The starting design was a 124-residue nanobody modelled against a DUF2795 domain-containing protein from the Patescibacteria group. All structures and rankings here are computed predictions, with nothing measured.

Target sequence: MDEMNMPKQKAAMVAHMDHVDYPASKQNLVEACNKMSGISDEDKKWFMENLPEGSYDNADDVKTALSM

Starting nanobody: EVQVVESGGGLVQPGGSLRLSCAASGFSSSSRIGAMAWYRQAPGNQHERVAIINSRGNTNYRDSVKGRFTISRDNAKNTGYLQMNSLKSEDTAVYYCATLIVSYDGGRRFRLYWGQGTQVTVSS

Here is the predicted structure of the unmutated complex.
């Protein structure tokens, strides 16, 4: 995710997506997000609600899709 | 094969204007453009996103270009545009179009495709 338009806590969550094994489904990405320590339930819900259903080949695709 | 091609870069004096175009092609009729974004990179710097437009037409801009740059898209032509007004020397960079394609190939898939860039130079 380009950090231009993302709050700091959401940026840390999105940066964690660099560590996911790709290709990854939305379910894989949500599971990875839910396992993060220090991330509020509100931010986890934001991720689930804003990431479109489907599969992603890398973290940049995820970050861009969250700006959709 | 998906292709993303930028055009419209060039040399312009401070205060001038340029309009960049981004043409996306080579994806199936069942695929669609989910978002188009413009990035720029000056020598020695990281890529930075300048503007993005989604399929609903909602836009977001980097603060340093807000009010000077306008992103738009023509869905019928699969083409996006960046109108750059009131250009400053700080806007000198290679500008890249990034196009997020939503395809249906064994399920819904999101993939970002990049052009090769177009040089914008703002100099007296």

The nanobody sat across a loop and a helix of the target. In CDR3, R108 and F110 made backbone hydrogen bonds with target S55, R111 formed a salt bridge with target D57, and L100 and L112 lay against the helix around target T64. In CDR2, N54 rested on target M68 and N60 hydrogen-bonded to target N5, while framework residues R49 and R62 met target M4.

The first design, G34V/R109K, ranked about the same as the start. Binder position 34, in CDR1, went from grazing target M68 to grazing P52 and E53, and position 109 traded faint contact with target S55 and D57 for faint contact with D61. The pose changed, but neither position gained a substantial contact, and the start remained the working design.

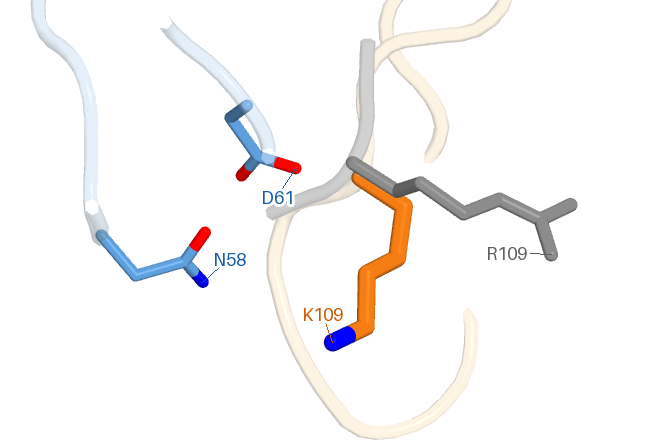
R109K near target N58 and D61, with the old binder laid onto the new pose, the old side chain in gray, the new in orange and the target's residues in blue. Dashes in these pictures mark polar contacts in a single prediction; some don't hold up in repeat predictions, and the text doesn't count them.

R108P/F110Y ranked better and became the working design. Both positions kept their backbone hydrogen bonds with target S55. Proline gave up the arginine's bond to the backbone of target E53 and settled against G54, while tyrosine kept the phenylalanine's packing and added its own bond to that backbone. Proline may have stiffened CDR3, and tyrosine brings a hydroxyl group, but their contributions could not be separated.

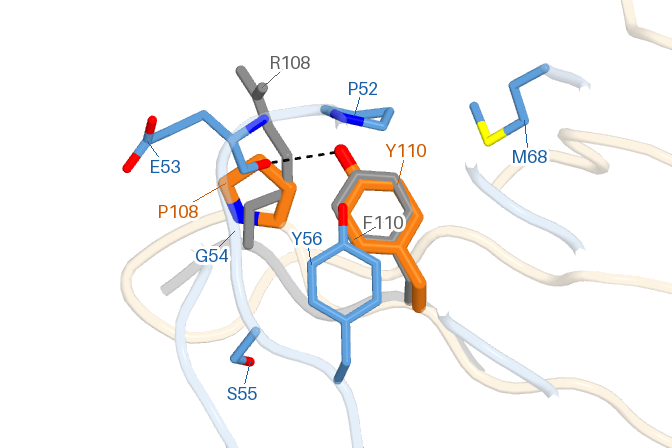
R108P/F110Y beside target residues P52 to Y56 and M68.

N60W left predicted affinity about level and was not kept. The binder's asparagine had lain against target N5, whereas tryptophan lay against target M4, which binder R49 no longer met. The large ring seems to have exchanged contacts without a net gain.

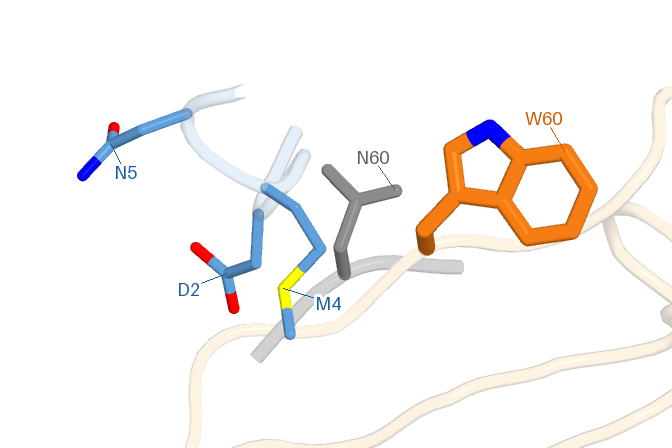
N60W with target D2, M4 and N5.

I52W was predicted to destabilize the complex greatly. This CDR2 isoleucine had rested against target S67, and with tryptophan the nanobody could not be placed reliably. The indole may have been too bulky for the space.

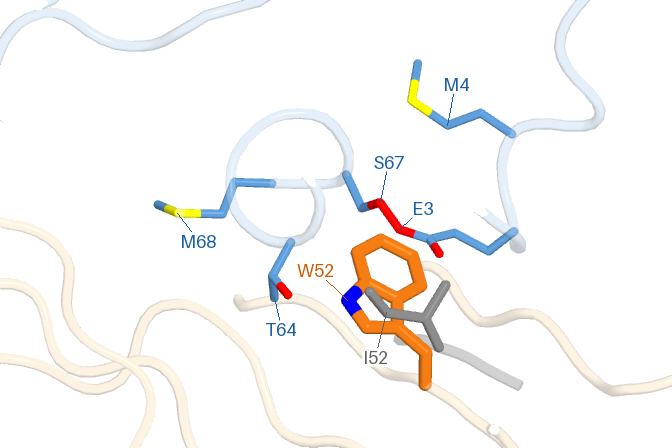
I52W among target M4, T64, S67 and M68.

With A35N, the design ranked far worse. The CDR1 alanine had only brushed target T64 and M68, yet replacing it left no dependable pose. A lightly contacting residue can still matter, perhaps here because a larger, polar amide found neither room nor hydrogen-bond partners.

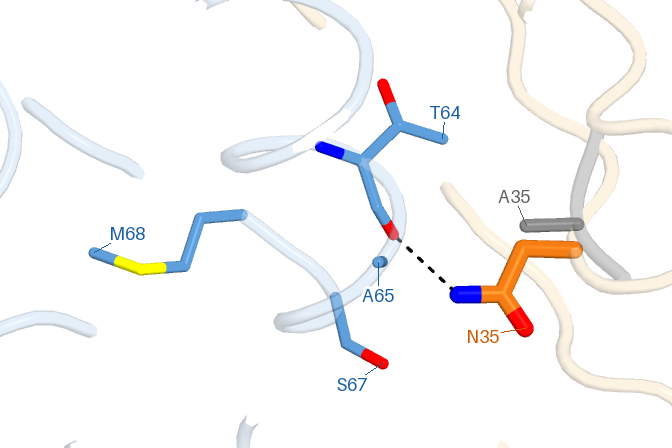
A35N near target T64, A65, S67 and M68.

G34I sharply decreased predicted affinity. The binder's glycine had made only glancing contact with target M68, and the isoleucine variant had no well-defined placement. The contacts did not explain so large a loss, particularly as the similarly branched valine had been tolerated alongside R109K, in a different pose.

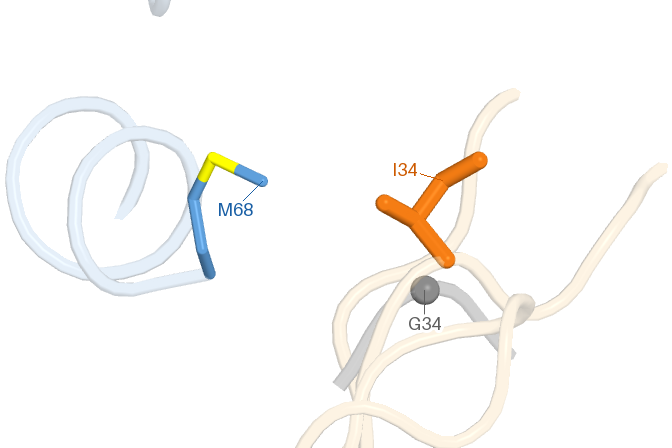
G34I beside target M68.

N54R ranked far below the working design. Asparagine had fitted against M68, the target's last residue, whereas arginine left the binding arrangement uncertain. A long, charged side chain may have been hard to accommodate there.

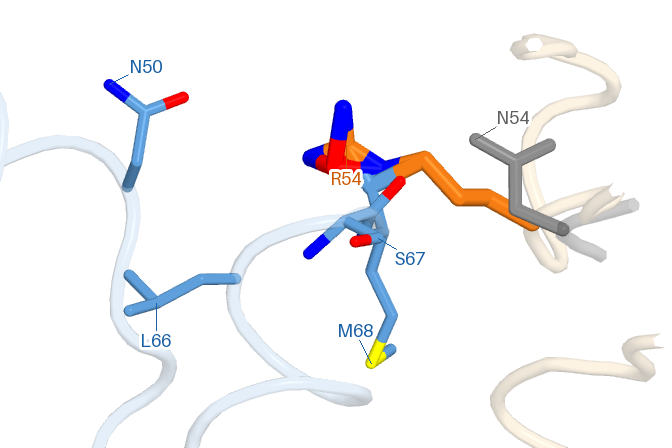
N54R with target N50, L66, S67 and M68.

The pair N54G/L112F was predicted to be strongly destabilizing. It removed the binder side chain that met target M68 and put an aromatic ring in place of the leucine on target T64. No reliable pose emerged, and either substitution, or both, could have been responsible.

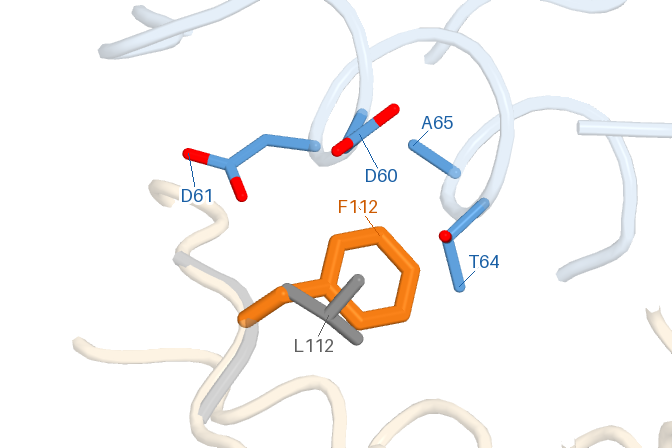
L112F near target D60, D61, T64 and A65, with the variant laid onto the earlier design's pose.

N54T ranked worse and was set aside. Threonine lay against target M68 just as asparagine had, so the contacts offered no clear cause. Taken with the arginine result, this suggested that binder position 54 was sensitive to the shape of its polar side chain.

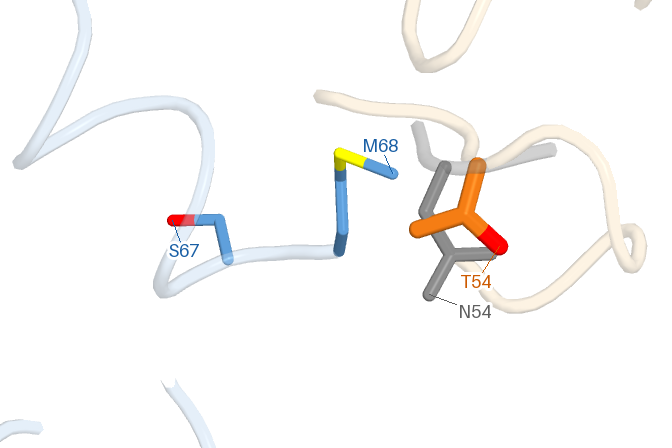
N54T beside target S67 and M68.

Predicted affinity increased with L112R, which joined R108P/F110Y in the working design. Leucine had leaned on target T64 and bonded through its backbone to target D61. Arginine formed salt bridges with both D60 and D61 on the target helix, and matching this acidic patch with a positive charge was the likely benefit.

The surrounding interface shifted too. Binder A35 now met target T64, binder I52 reached target M68, and binder N54 bonded to the backbone of target A65. Meanwhile, binder N54, L100 and Y110 lost their packing against target M68.

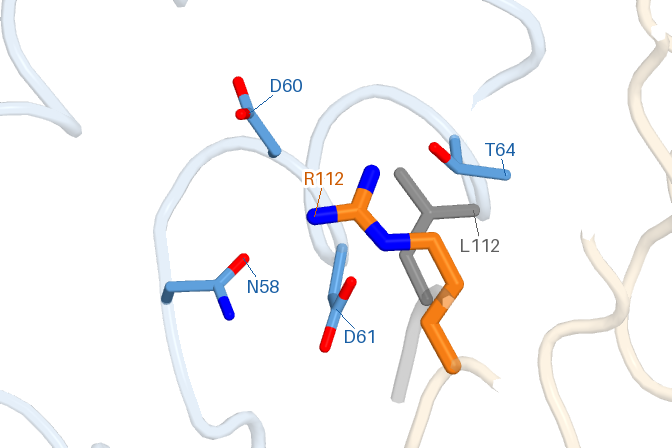
L112R with target N58, D60, D61 and T64.

N60H ranked far worse than this new working design. By then the binder's asparagine lay against target M4 and hydrogen-bonded to the backbones of target N5 and S67. Histidine only skimmed M4 and N5, and binder I52 and N54 also lost contacts, although binder R112 gained one with target T64. The ring probably could not reproduce the amide's bonding geometry. Tryptophan had been tolerated earlier, but in a design where N60 lacked those bonds.

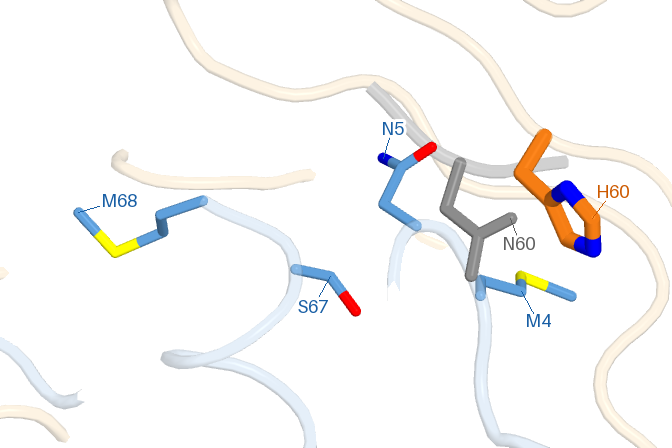
N60H near target M4, N5, S67 and M68.

I52N/Y110Q brought a large fall in predicted affinity. Binder I52 had been in contact with target M4, T64, S67 and M68, and binder Y110 with target P52, G54 and Y56. With both replaced by amides, no trustworthy pose was found. Lost nonpolar packing was a plausible cause, though it could not be assigned to either position alone.

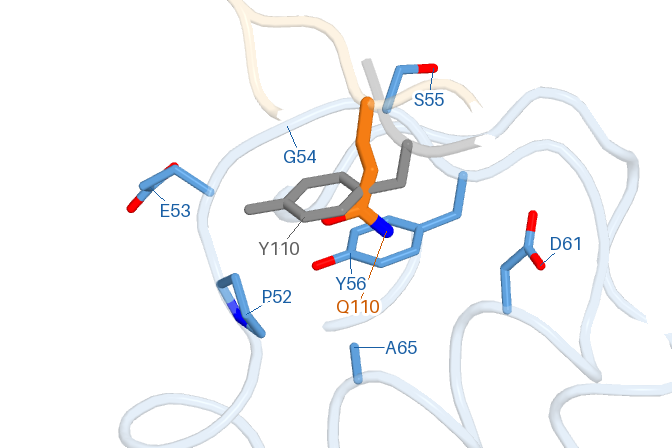
Y110Q beside target residues P52 to Y56, D61 and A65.

G34Y was predicted to stabilize the complex and was carried forward. Glycine had no consistent target contact at this stage, whereas tyrosine reached both P52 in the target's loop and A65 in its helix. Spanning the two apparently outweighed the loss of binder N54's contacts with target S67. Bulk alone was an unlikely explanation, since isoleucine had fared badly, albeit in an earlier working design.

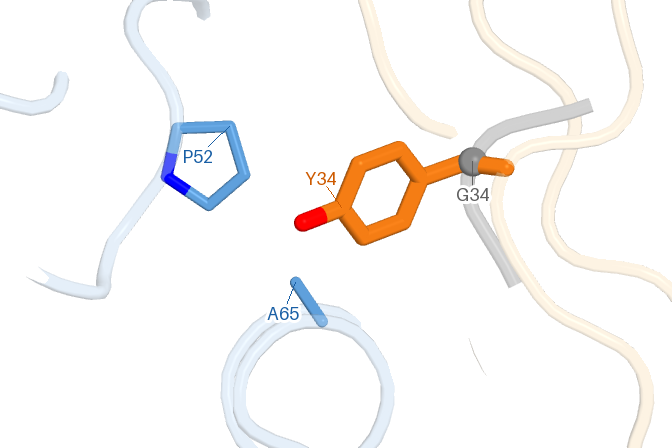
G34Y with target P52 and A65.

After R111N, the design ranked far worse. The substitution removed the arginine that paired with target D57, and the nanobody no longer had a convincing placement. Asparagine is shorter and uncharged, which suggested that this salt bridge helped anchor CDR3.

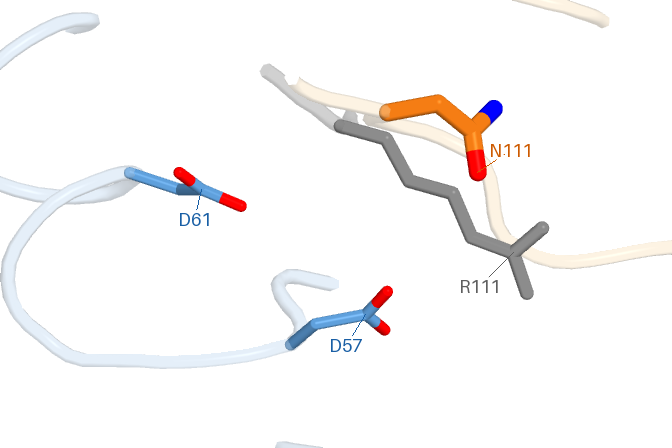
R111N near target D57 and D61, with the variant laid onto the earlier design's pose.

Y34N decreased predicted affinity, so tyrosine stayed. Asparagine made only marginal contact with target P52 and A65, where the ring had rested. Both target side chains are nonpolar, and a broad aromatic face probably covered them better than a short amide could.

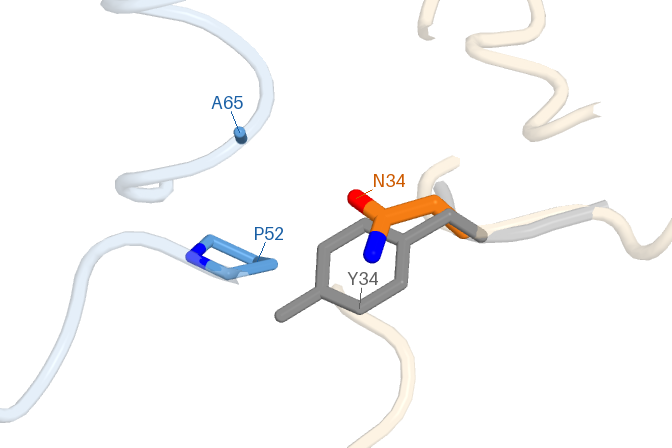
Y34N beside target P52 and A65.

For I52H, the prediction was a much less stable complex. Isoleucine had lain against target T64 and S67, while histidine hydrogen-bonded to S67 and to the backbone of T64. Binder R112 also gained a backbone bond to target D61, but binder N60 lost its packing with target M4 and its bonds to target N5 and S67. The new hydrogen bonds apparently did not repay the disruption of existing ones.

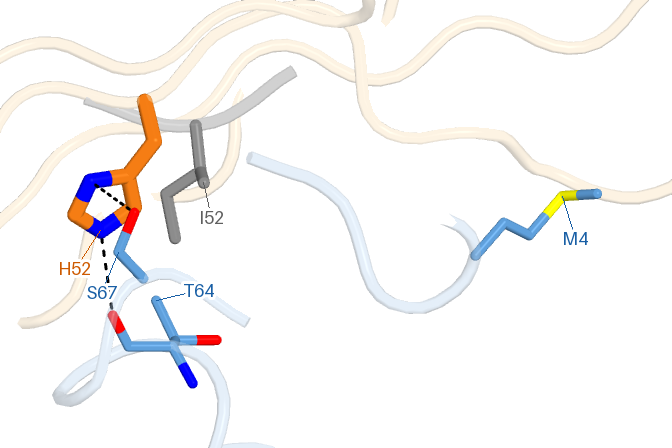
I52H with target M4, T64 and S67.

R112M ranked worse. Methionine kept the contact with target T64 but could not form the salt bridges to target D60 and D61, and a backbone bond between binder Y61 and target N5 also disappeared. With both leucine and methionine ranking below arginine, charge appeared to matter more here than nonpolar packing alone.

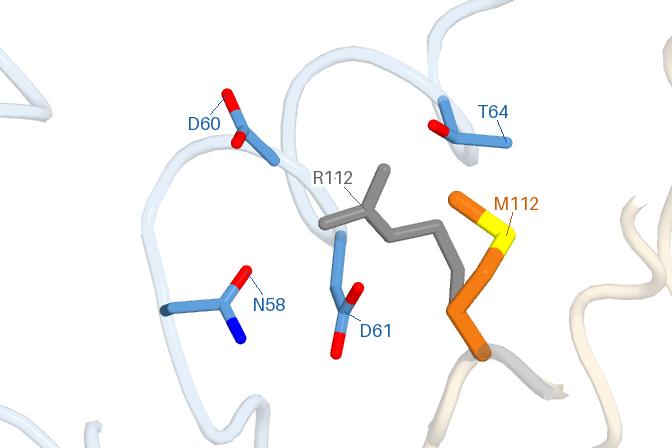
R112M near target N58, D60, D61 and T64.

Predicted affinity dropped steeply with Y110I. Isoleucine preserved the backbone bond with target S55 and the contact with Y56, but met target G54 instead of P52. Aromatic rings often stack well on proline, so losing that pairing may have been costly. The tyrosine's earlier bond to target E53 was already absent from the working design, which pointed to the ring more than the hydroxyl.

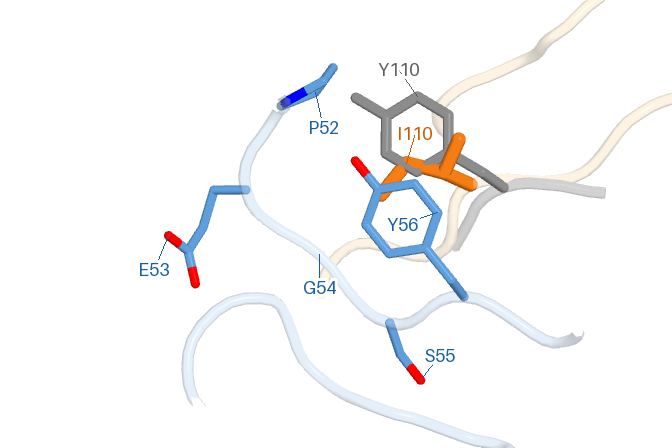
Y110I beside target residues P52 to Y56.

R111Y/R112Y ranked far worse. The two binder arginines had paired with target D57, D60 and D61, and the double tyrosine variant could not be positioned with confidence. The effects were not separable, but the result agreed with the losses seen when each charge was removed singly.

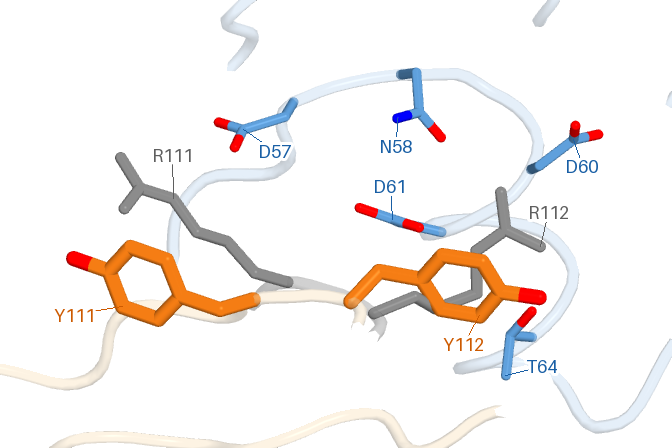
R111Y/R112Y near target D57, D60, D61 and T64, with the variant laid onto the earlier design's pose.

The best design of the series was G34Y/R108P/F110Y/L112R. It ranked far better than the start, and its interface was predicted with moderate confidence.

Final nanobody: EVQVVESGGGLVQPGGSLRLSCAASGFSSSSRIYAMAWYRQAPGNQHERVAIINSRGNTNYRDSVKGRFTISRDNAKNTGYLQMNSLKSEDTAVYYCATLIVSYDGGPRYRRYWGQGTQVTVSS

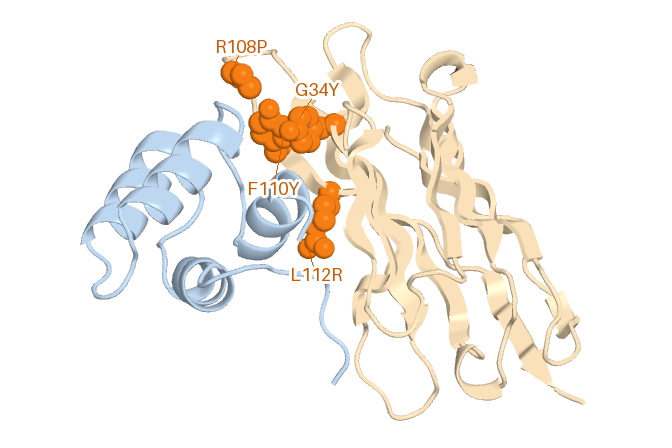
The whole final complex, with the target in pale blue, the binder in pale orange and the side chains that differ from the start as orange spheres.

Against this target, the predictions favored a CDR3 that combined positive charge with backbone pairing. Arginines at binder positions 111 and 112 met the target's acidic D57, D60 and D61, while binder P108 and Y110, which were introduced together, bonded to the backbone of target S55. Tyrosines at binder positions 34 and 110 both rested on target P52, and binder L100 lay along the helix.

Near the target's chain ends, the predictions favored a nonpolar isoleucine at binder position 52, a small alanine at 35 and asparagines at 54 and 60. Binder N60 bonded to the target's backbone, as did binder R49 and Y61, which were never varied. The changes to avoid in the binder, according to these predictions, were removing the charge at 111 or 112, replacing the ring at 110 with isoleucine, placing isoleucine or asparagine at 34, arginine or threonine at 54 or histidine at 60, and introducing larger or more polar side chains at 35 and 52.